# Antibody variants against an anti-sigma factor antagonist

Our target was an anti-sigma factor antagonist from Ectothiorhodospiraceae.

Target sequence: MQVNEETIDGVLVVSPAGRLDSNTSPEFEAHLFQRMEEHPSLVIRFGDVDYISSAGLRVMLMTAKKVKQNGGRLVLCEIGDPIREVFEISGFLTILEVCDDPRGAVERVNA

Starting Fv, with heavy (HC) and light (LC) chains each numbered sequentially: VH: QITLKESGPTLVKPTQTLTLTCTFSGFSLSEPGIAVSWIRQPPGKALEWLASIDFNDKKRYNPSLKSRLTVTKDTSKNQVVLTMTNMDPVDTATYYCARSEFLVIDYWGQGTLVTVSS VL: DIQMTQSPSSLSTSVGDRVTITCRASQDISGILAWYQQKPGKAPKLLIYDADNLQSGVASRFSGSGSGTDFTFTISSLQPEDVATYFCQQSKKLPFTFGQGTKLEIK

Predicted starting complex, target first:
């Protein structure tokens, strides 16, 4: 799984691509947790994610918990319809903060 | 260890309301990503999902049965309650409650057979 | 509703044989599919989740594959204790739906 990063207004923005499944989720979780050592808040762009499994949902939950422990904020953006359907049925939209685009997400993190 | 157990009447007359209670242990319905579902299996037939209630108190119903179903929870008692109105002999089935985590139904109760007959 | 169609409806084979059961969804369910084992008078037991992930404590002879609409469940070497009905279940869309099951026997 390819993961791109950028910094926008001091906020780390992470852009995974492809599938968040049991094969890719352990590596992605390790990457996020390493980056959170220096970045207490995160924005994650889902624009290039076409599938999320229960393993991927677990990574998002663990990341949200860790960010909260660090006193930071996690915001997700660019969630396509297939991923949004999974989030809605699982109830994840009540756990995770979501907005439309990365600029809005960064503004929420810095607010 | 996670367990679920169904309780309620095993014999119901047509037109009566069925109330089933799922009592569970080893997890809390307040945990993020957790839900409890009701699922039935008529004798010799496929399983049919009826309803669920999740950690946010979001209730979901099978559209074909929605007008007859109500699901509620009491998180402090580790219980979920299903009510089904206007029972008919075709509703005779084994009724299960089951836990799910992130859309995966991973633990089931032993089930309770409910017979609807005069 | 998403219809789940299993094949075959029943299967009789020998200990040590490879068993293959298929499940077809009437709509794309991505990989949000589980496989269950149910023995007579017992509750279903989860074997495979997310199409290809083995549940903890389940023997490694069980496996799953597929995505989209076509899914396969495999027992690499059939054991006597594997006599049961097997069924698939999708959680992509409500209502969640189940396959009719495949009854597996040993001859």
């Amino acid at each position: 799984m390819q993961v791109n990063e950028e910094t926008i207004d001091g906020v780390l923005v992470v852009s995974p691509a492809g599938r968040l499944d049991s094969n890719t989720s352990p590596e992605f979780e390790a990457h996020l947790f390493q980056r959170m050592e220096e970045h207490p808040s995160l924005v994650i762009r889902f624009g290039d994610v076409d599938y999320i499994s229960s393993a991927g949902l677990r990574v998002m939950l663990m990341t949200a918990k860790k960010v909260k422990q660090n006193g930071g904020r996690l915001v997700l953006c660019e969630i396509g319809d297939p991923i949004r359907e999974v989030f809605e049925i699982s109830g994840f939209l009540t756990i995770l903060e979501v907005c439309d685009d990365p600029r809005g997400a960064v503004e929420r993190v810095n607010a | 260890q996670i367990t679920l157990k169904e309780s309620g009447p095993t014999l119901v007359k047509p037109t009566q309301t069925l109330t089933l209670t799922c009592t569970f242990s080893g997890f809390s319905l307040s945990e993020p990503g957790i839900a409890v579902s009701w699922i039935r299996q008529p004798p010799g037939k496929a399983l049919e999902w009826l309803a669920s209630i999740d950690f946010n108190d979001k209730k979901r119903y099978n559209p074909s049965l929605k007008s007859r179903l109500t699901v509620t929870k009491d998180t402090s008692k580790n219980q979920v309650v299903l009510t089904m109105t206007n029972m008919d002999p075709v509703d005779t089935a084994t009724y299960y409650c089951a836990r799910s985590e992130f859309l995966v139904i991973d633990y089931w109760g032993q089930g309770t057979l409910v017979t609807v007959s005069s | 509703d998403i219809q789940m169609t299993q094949s075959p409806s029943s299967l009789s084979t020998s200990v040590g044989d490879r068993v293959t059961i298929t499940c077809r969804a009437s709509q794309d369910i991505s990989g949000i599919l589980a496989w269950y084992q149910q023995k007579p008078g017992k509750a279903p037991k989860l074997l495979i989740y997310d199409a290809d992930n083995l549940q903890s404590g389940v023997a490694s002879r069980f496996s799953g594959s597929g995505s989209g609409t076509d899914f396969t469940f495999t027992i690499s070497s059939l054991q006597p204790e594997d006599v049961a009905t097997y069924f698939c279940q999708q959680s992509k869309k409500l209502p969640f739906t189940f396959g009719q099951g495949t009854k597996l026997e040993i001859k």

Nothing here was measured at the bench; the structures and binding outcomes are all predictions.

## 1. LC K92->R

We began in CDR-L3 with LC K92->R, and predicted affinity was higher. The lysine had formed a salt bridge with E85, on a target helix. Arginine kept that bridge and also lay against the glutamate, so its broad, flat guanidinium group probably added packing to the charge pairing. This became the baseline, our running best.

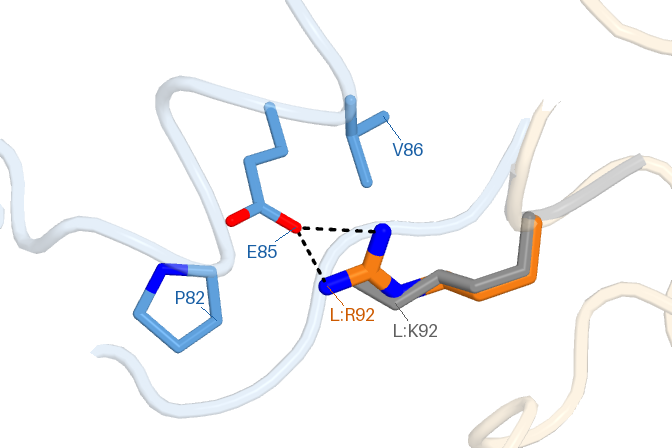
LC K92->R beside target P82, E85 and V86, with the old side chain gray, the new one orange and target residues blue. Throughout, dashed lines are the polar contacts of just the one model drawn; the text follows the consensus of the predictions, so the two can differ.

## 2. LC I32->F

LC I32->F, in CDR-L1, scored level with the baseline. Isoleucine had only grazed target Y51 and V86, whereas the ring settled against both. Fuller nonpolar contact alone apparently brought little, and isoleucine stayed.

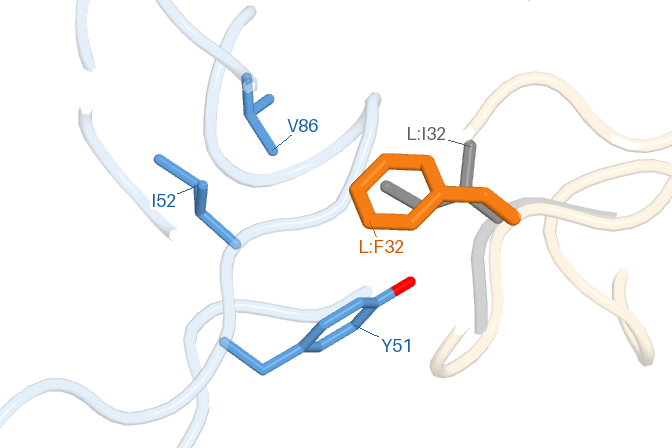
LC I32->F with target Y51, I52 and V86.

## 3. LC D50->S

With LC D50->S, in CDR-L2, the antibody was predicted to bind far worse. Aspartate had rested against target S53 and hydrogen-bonded to the backbone and side chain of target S54. The serine variant could not be placed reliably, so we could only infer that this shorter, neutral group was a poor substitute for the carboxylate.

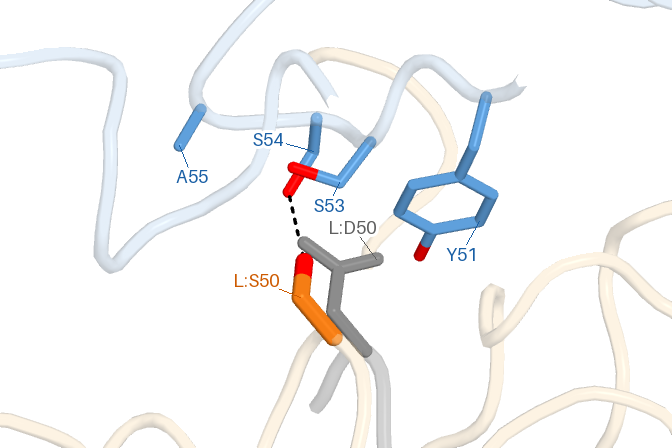
LC D50->S with target Y51, S53, S54 and A55.

## 4. HC L103->W

In CDR-H3, HC L103->W was disfavored by the calculation. Leucine had covered target I89 and S90. Tryptophan kept S90 and reached target S53, S54, L57 and V86, but left I89, while HC P32 lost target L61. The bulky indole may have disturbed the fit even as it touched more surface.

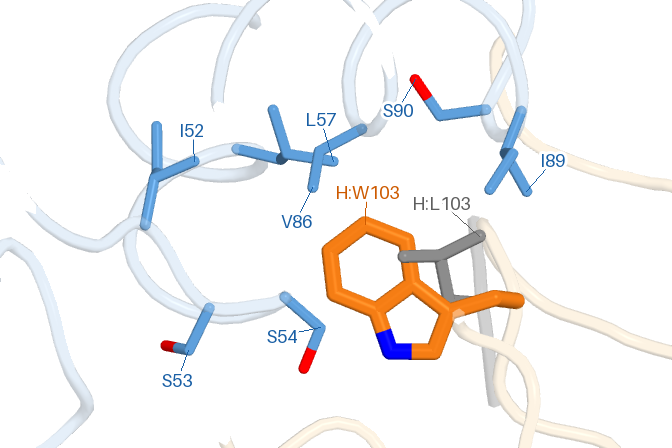
HC L103->W among target I52, S53, S54, L57, V86, I89 and S90.

## 5. LC R92->N

LC R92->N scored below the baseline. The salt bridge and packing with target E85 disappeared, and asparagine merely brushed target V86 and I89. LC L94 gained contact with that I89, but this seemingly could not replace a long, positive side chain.

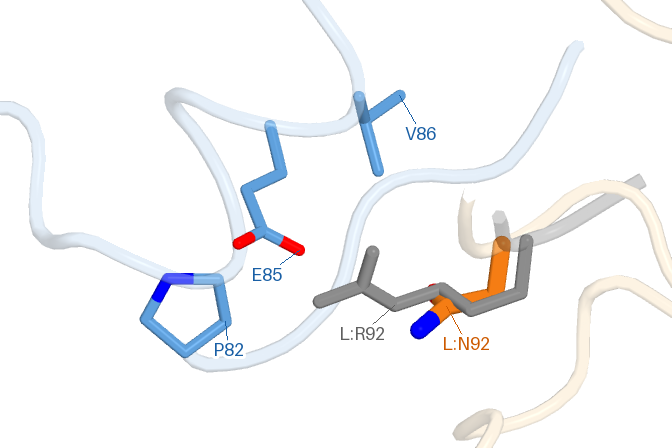
LC R92->N near target P82, E85 and V86.

## 6. LC R92->I

For LC R92->I, predicted affinity was lower. Isoleucine likewise gave up target E85 for faint contact with target V86 and I89, and LC L94 again met I89. A polar and a nonpolar replacement had fared alike, pointing to the lost charge and reach as the cause. Arginine stayed.

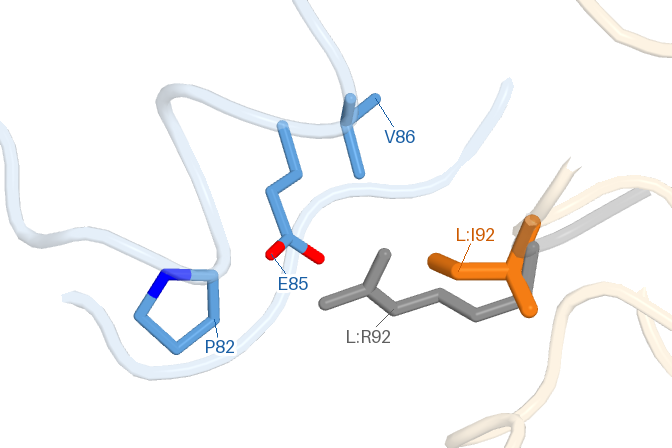
LC R92->I near target P82, E85 and V86.

## 7. HC E101->L

The CDR-H3 swap HC E101->L left predicted affinity about the same. Glutamate had formed a salt bridge with target R58, while leucine made no lasting contact. Elsewhere, LC L94 replaced LC F96 against target I89. This bridge seemed to contribute little, perhaps because pairing charges also costs them some hydration. The baseline stood.

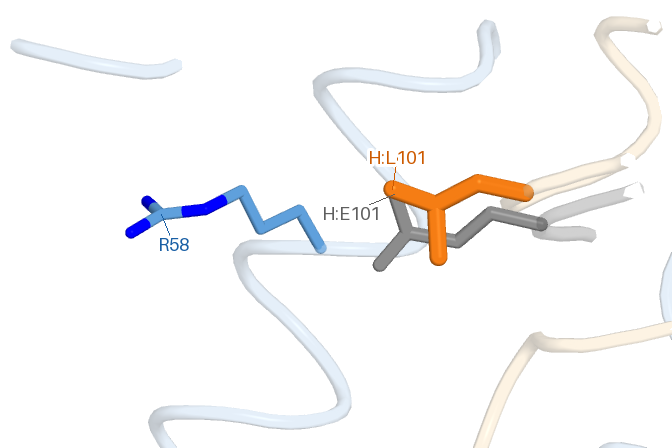
HC E101->L with target R58.

## 8. HC E101->D

HC E101->D was neither favored nor disfavored. Aspartate, one methylene shorter, still paired with target R58. The bridge tolerated either length, and glutamate was retained.

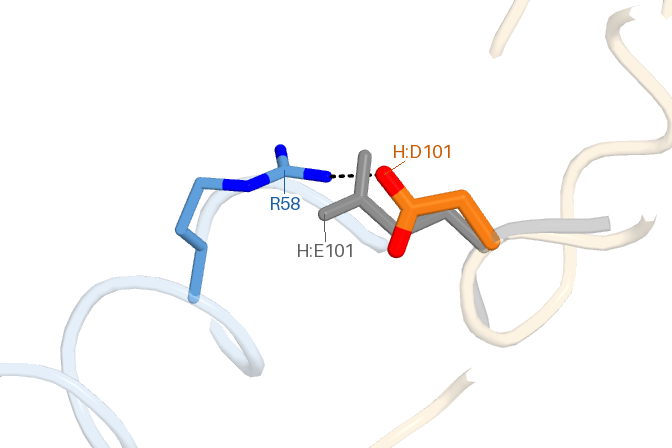
HC E101->D with target R58.

## 9. LC D50->W

LC D50->W was far inferior by the score. The antibody adopted a different pose, with tryptophan against target L61, M62 and K65 and its backbone hydrogen-bonded to target R58. The bonds from this position to target S54 were gone. Presumably the large ring could not fit the small polar site that aspartate had occupied.

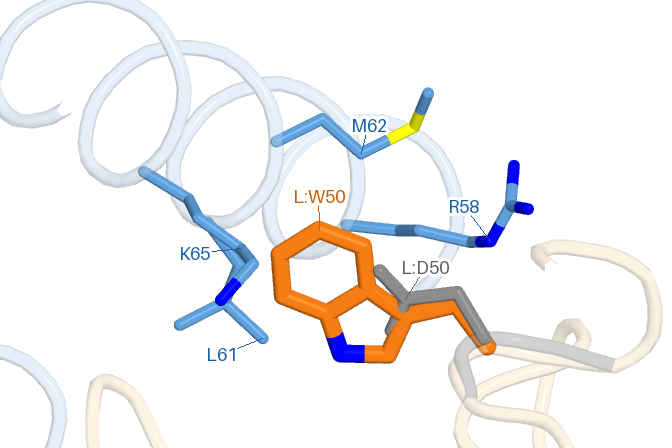
LC D50->W with target R58, L61, M62 and K65, the old binder laid onto the new pose.

## 10. HC V104->L

At this step, HC V104->L in CDR-H3 was predicted to bind worse. Both side chains only skimmed target S54, but other contacts shifted. LC D50 traded its hydrogen bond to the S54 backbone for one to target S53, and LC N53 pressed against target S22. The extra bulk may have acted indirectly, by nudging the aspartate out of position.

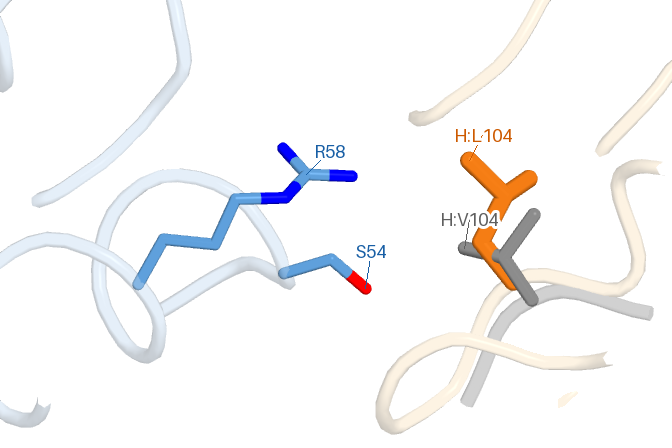
HC V104->L near target S54 and R58.

## 11. HC E101->Q

HC E101->Q roughly tied with the baseline and was not kept. Glutamine preserved the shape of glutamate without the charge, and it let go of target R58. LC L94 again took over from LC F96 at target I89. Once more, the bridge appeared dispensable.

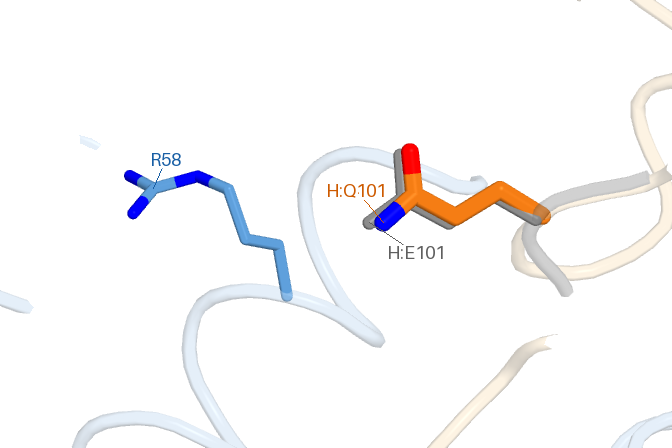
HC E101->Q with target R58.

## 12. HC P32->L

In CDR-H1, HC P32->L made no clear difference to predicted affinity. Leucine leaned on target L61 and I95 just as proline had, while HC N56 lost its hydrogen bond to target T94. Either nonpolar residue seemed to suit this greasy patch, and proline remained.

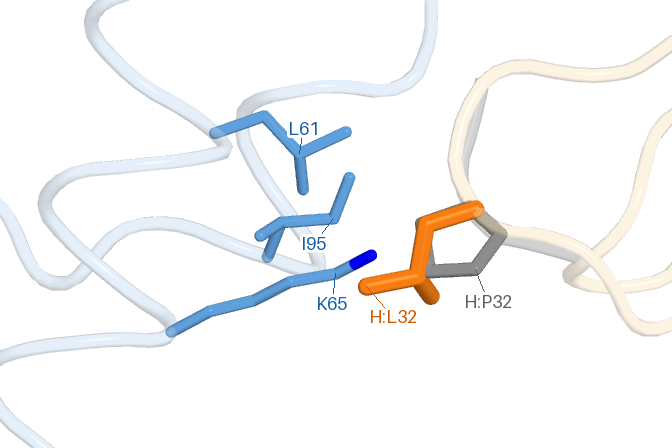
HC P32->L beside target L61, K65 and I95.

## 13. LC N53->L

The calculation disfavored LC N53->L, in CDR-L2. Asparagine had hydrogen-bonded to S22, in a target loop, whereas leucine could only sit against it. Leaving that hydroxyl with a nonpolar neighbor was the likely cost.

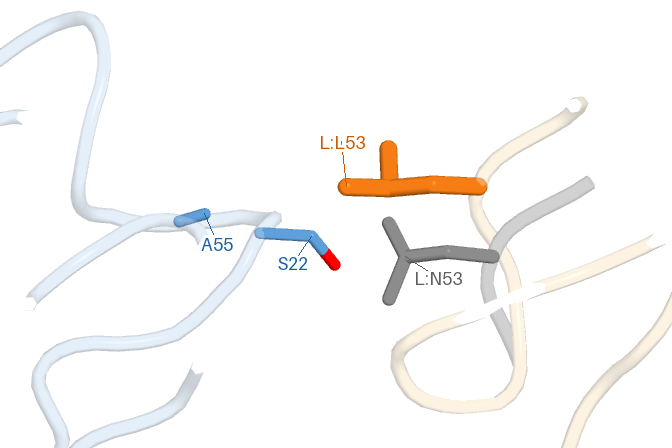
LC N53->L near target S22 and A55.

## 14. LC I32->Y

LC I32->Y scored above the baseline. Where isoleucine had made only glancing contact, tyrosine nestled against target Y51, I52 and V86 and hydrogen-bonded to the I52 backbone, although HC N56 lost its bond to target T94. Since phenylalanine had been neutral here, the hydroxyl probably made the difference. This swap joined LC R92 in the new baseline.

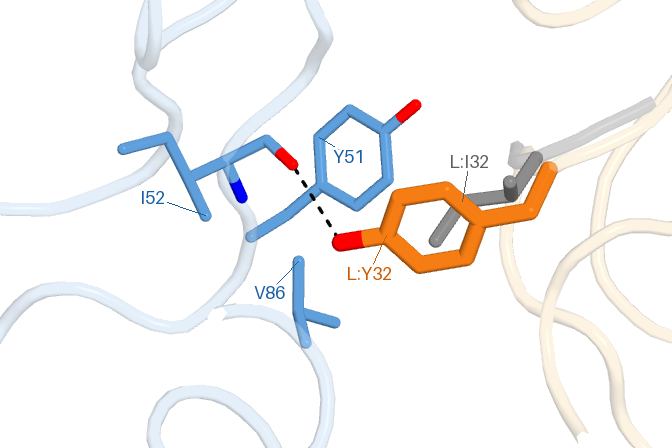
LC I32->Y with target Y51, I52 and V86.

## 15. HC E101->S

Predicted affinity held roughly steady with HC E101->S. Serine scarcely reached target R58. Meanwhile, HC N56 regained its bond to target T94, HC F102 met target S54, and HC P32 lost target I95. As with leucine and glutamine, removing the charge had no evident net cost, and the baseline was unchanged.

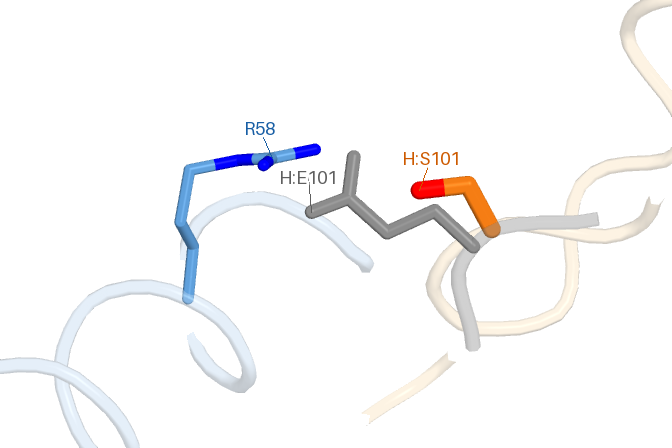
HC E101->S with target R58.

## 16. LC D50->A

LC D50->A scored far below the baseline. Alanine only brushed target Y51 and S53, and its methyl group could not hydrogen-bond to target S54. New contact between HC F102 and that serine, and a bond from the LC G31 backbone to target Y51, did not compensate. The missing carboxylate was the likeliest explanation, as with serine and tryptophan.

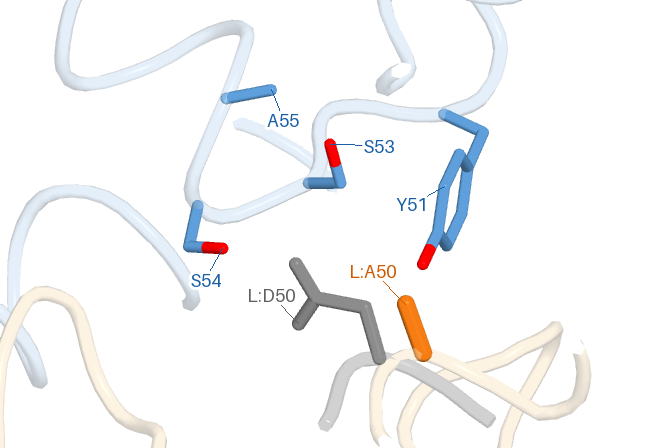
LC D50->A with target Y51, S53, S54 and A55.

## What the predictions favored

The best design carried LC K92->R/I32->Y and was predicted to bind far better than the start, with a confidently modelled interface.

Final sequences: VH: QITLKESGPTLVKPTQTLTLTCTFSGFSLSEPGIAVSWIRQPPGKALEWLASIDFNDKKRYNPSLKSRLTVTKDTSKNQVVLTMTNMDPVDTATYYCARSEFLVIDYWGQGTLVTVSS VL: DIQMTQSPSSLSTSVGDRVTITCRASQDISGYLAWYQQKPGKAPKLLIYDADNLQSGVASRFSGSGSGTDFTFTISSLQPEDVATYFCQQSRKLPFTFGQGTKLEIK

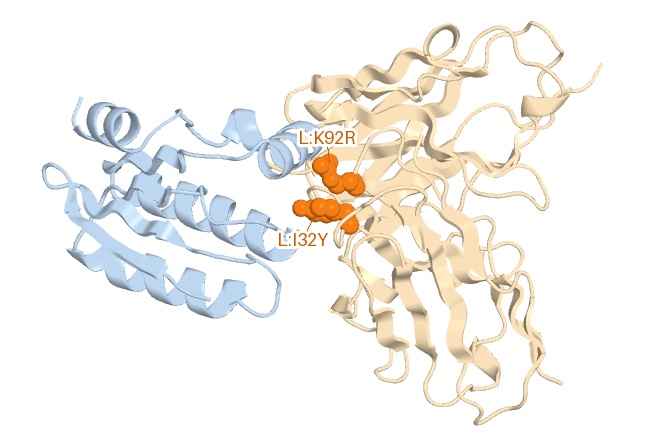
The final complex, with the target pale blue, the binder pale orange and the side chains of LC K92->R/I32->Y as orange spheres.

So what did this target want? Above all, the predictions favored aspartate at LC 50, bonded to target S54 at the start of a helix, where exposed backbone amides typically welcome a carboxylate. They also favored tyrosine at LC 32 to reach the target I52 backbone, arginine at LC 92 opposite target E85, and a hydrogen-bonding side chain at LC 53 for target S22.

The heavy chain supplied much of the nonpolar contact. HC L103 lay on target I89 and S90, and HC P32 on target L61 and I95. HC F102 covered the patch around target L57, L61 and F92, and HC F55 met target G91 and I95, though neither ring was varied. HC 101 tolerated every replacement tried, despite its salt bridge.

The calculations argued against replacing LC D50, removing the charge at LC 92, making LC 53 nonpolar, or enlarging HC L103 or V104. They favored added bulk where it also gave a polar group on the target a matching partner.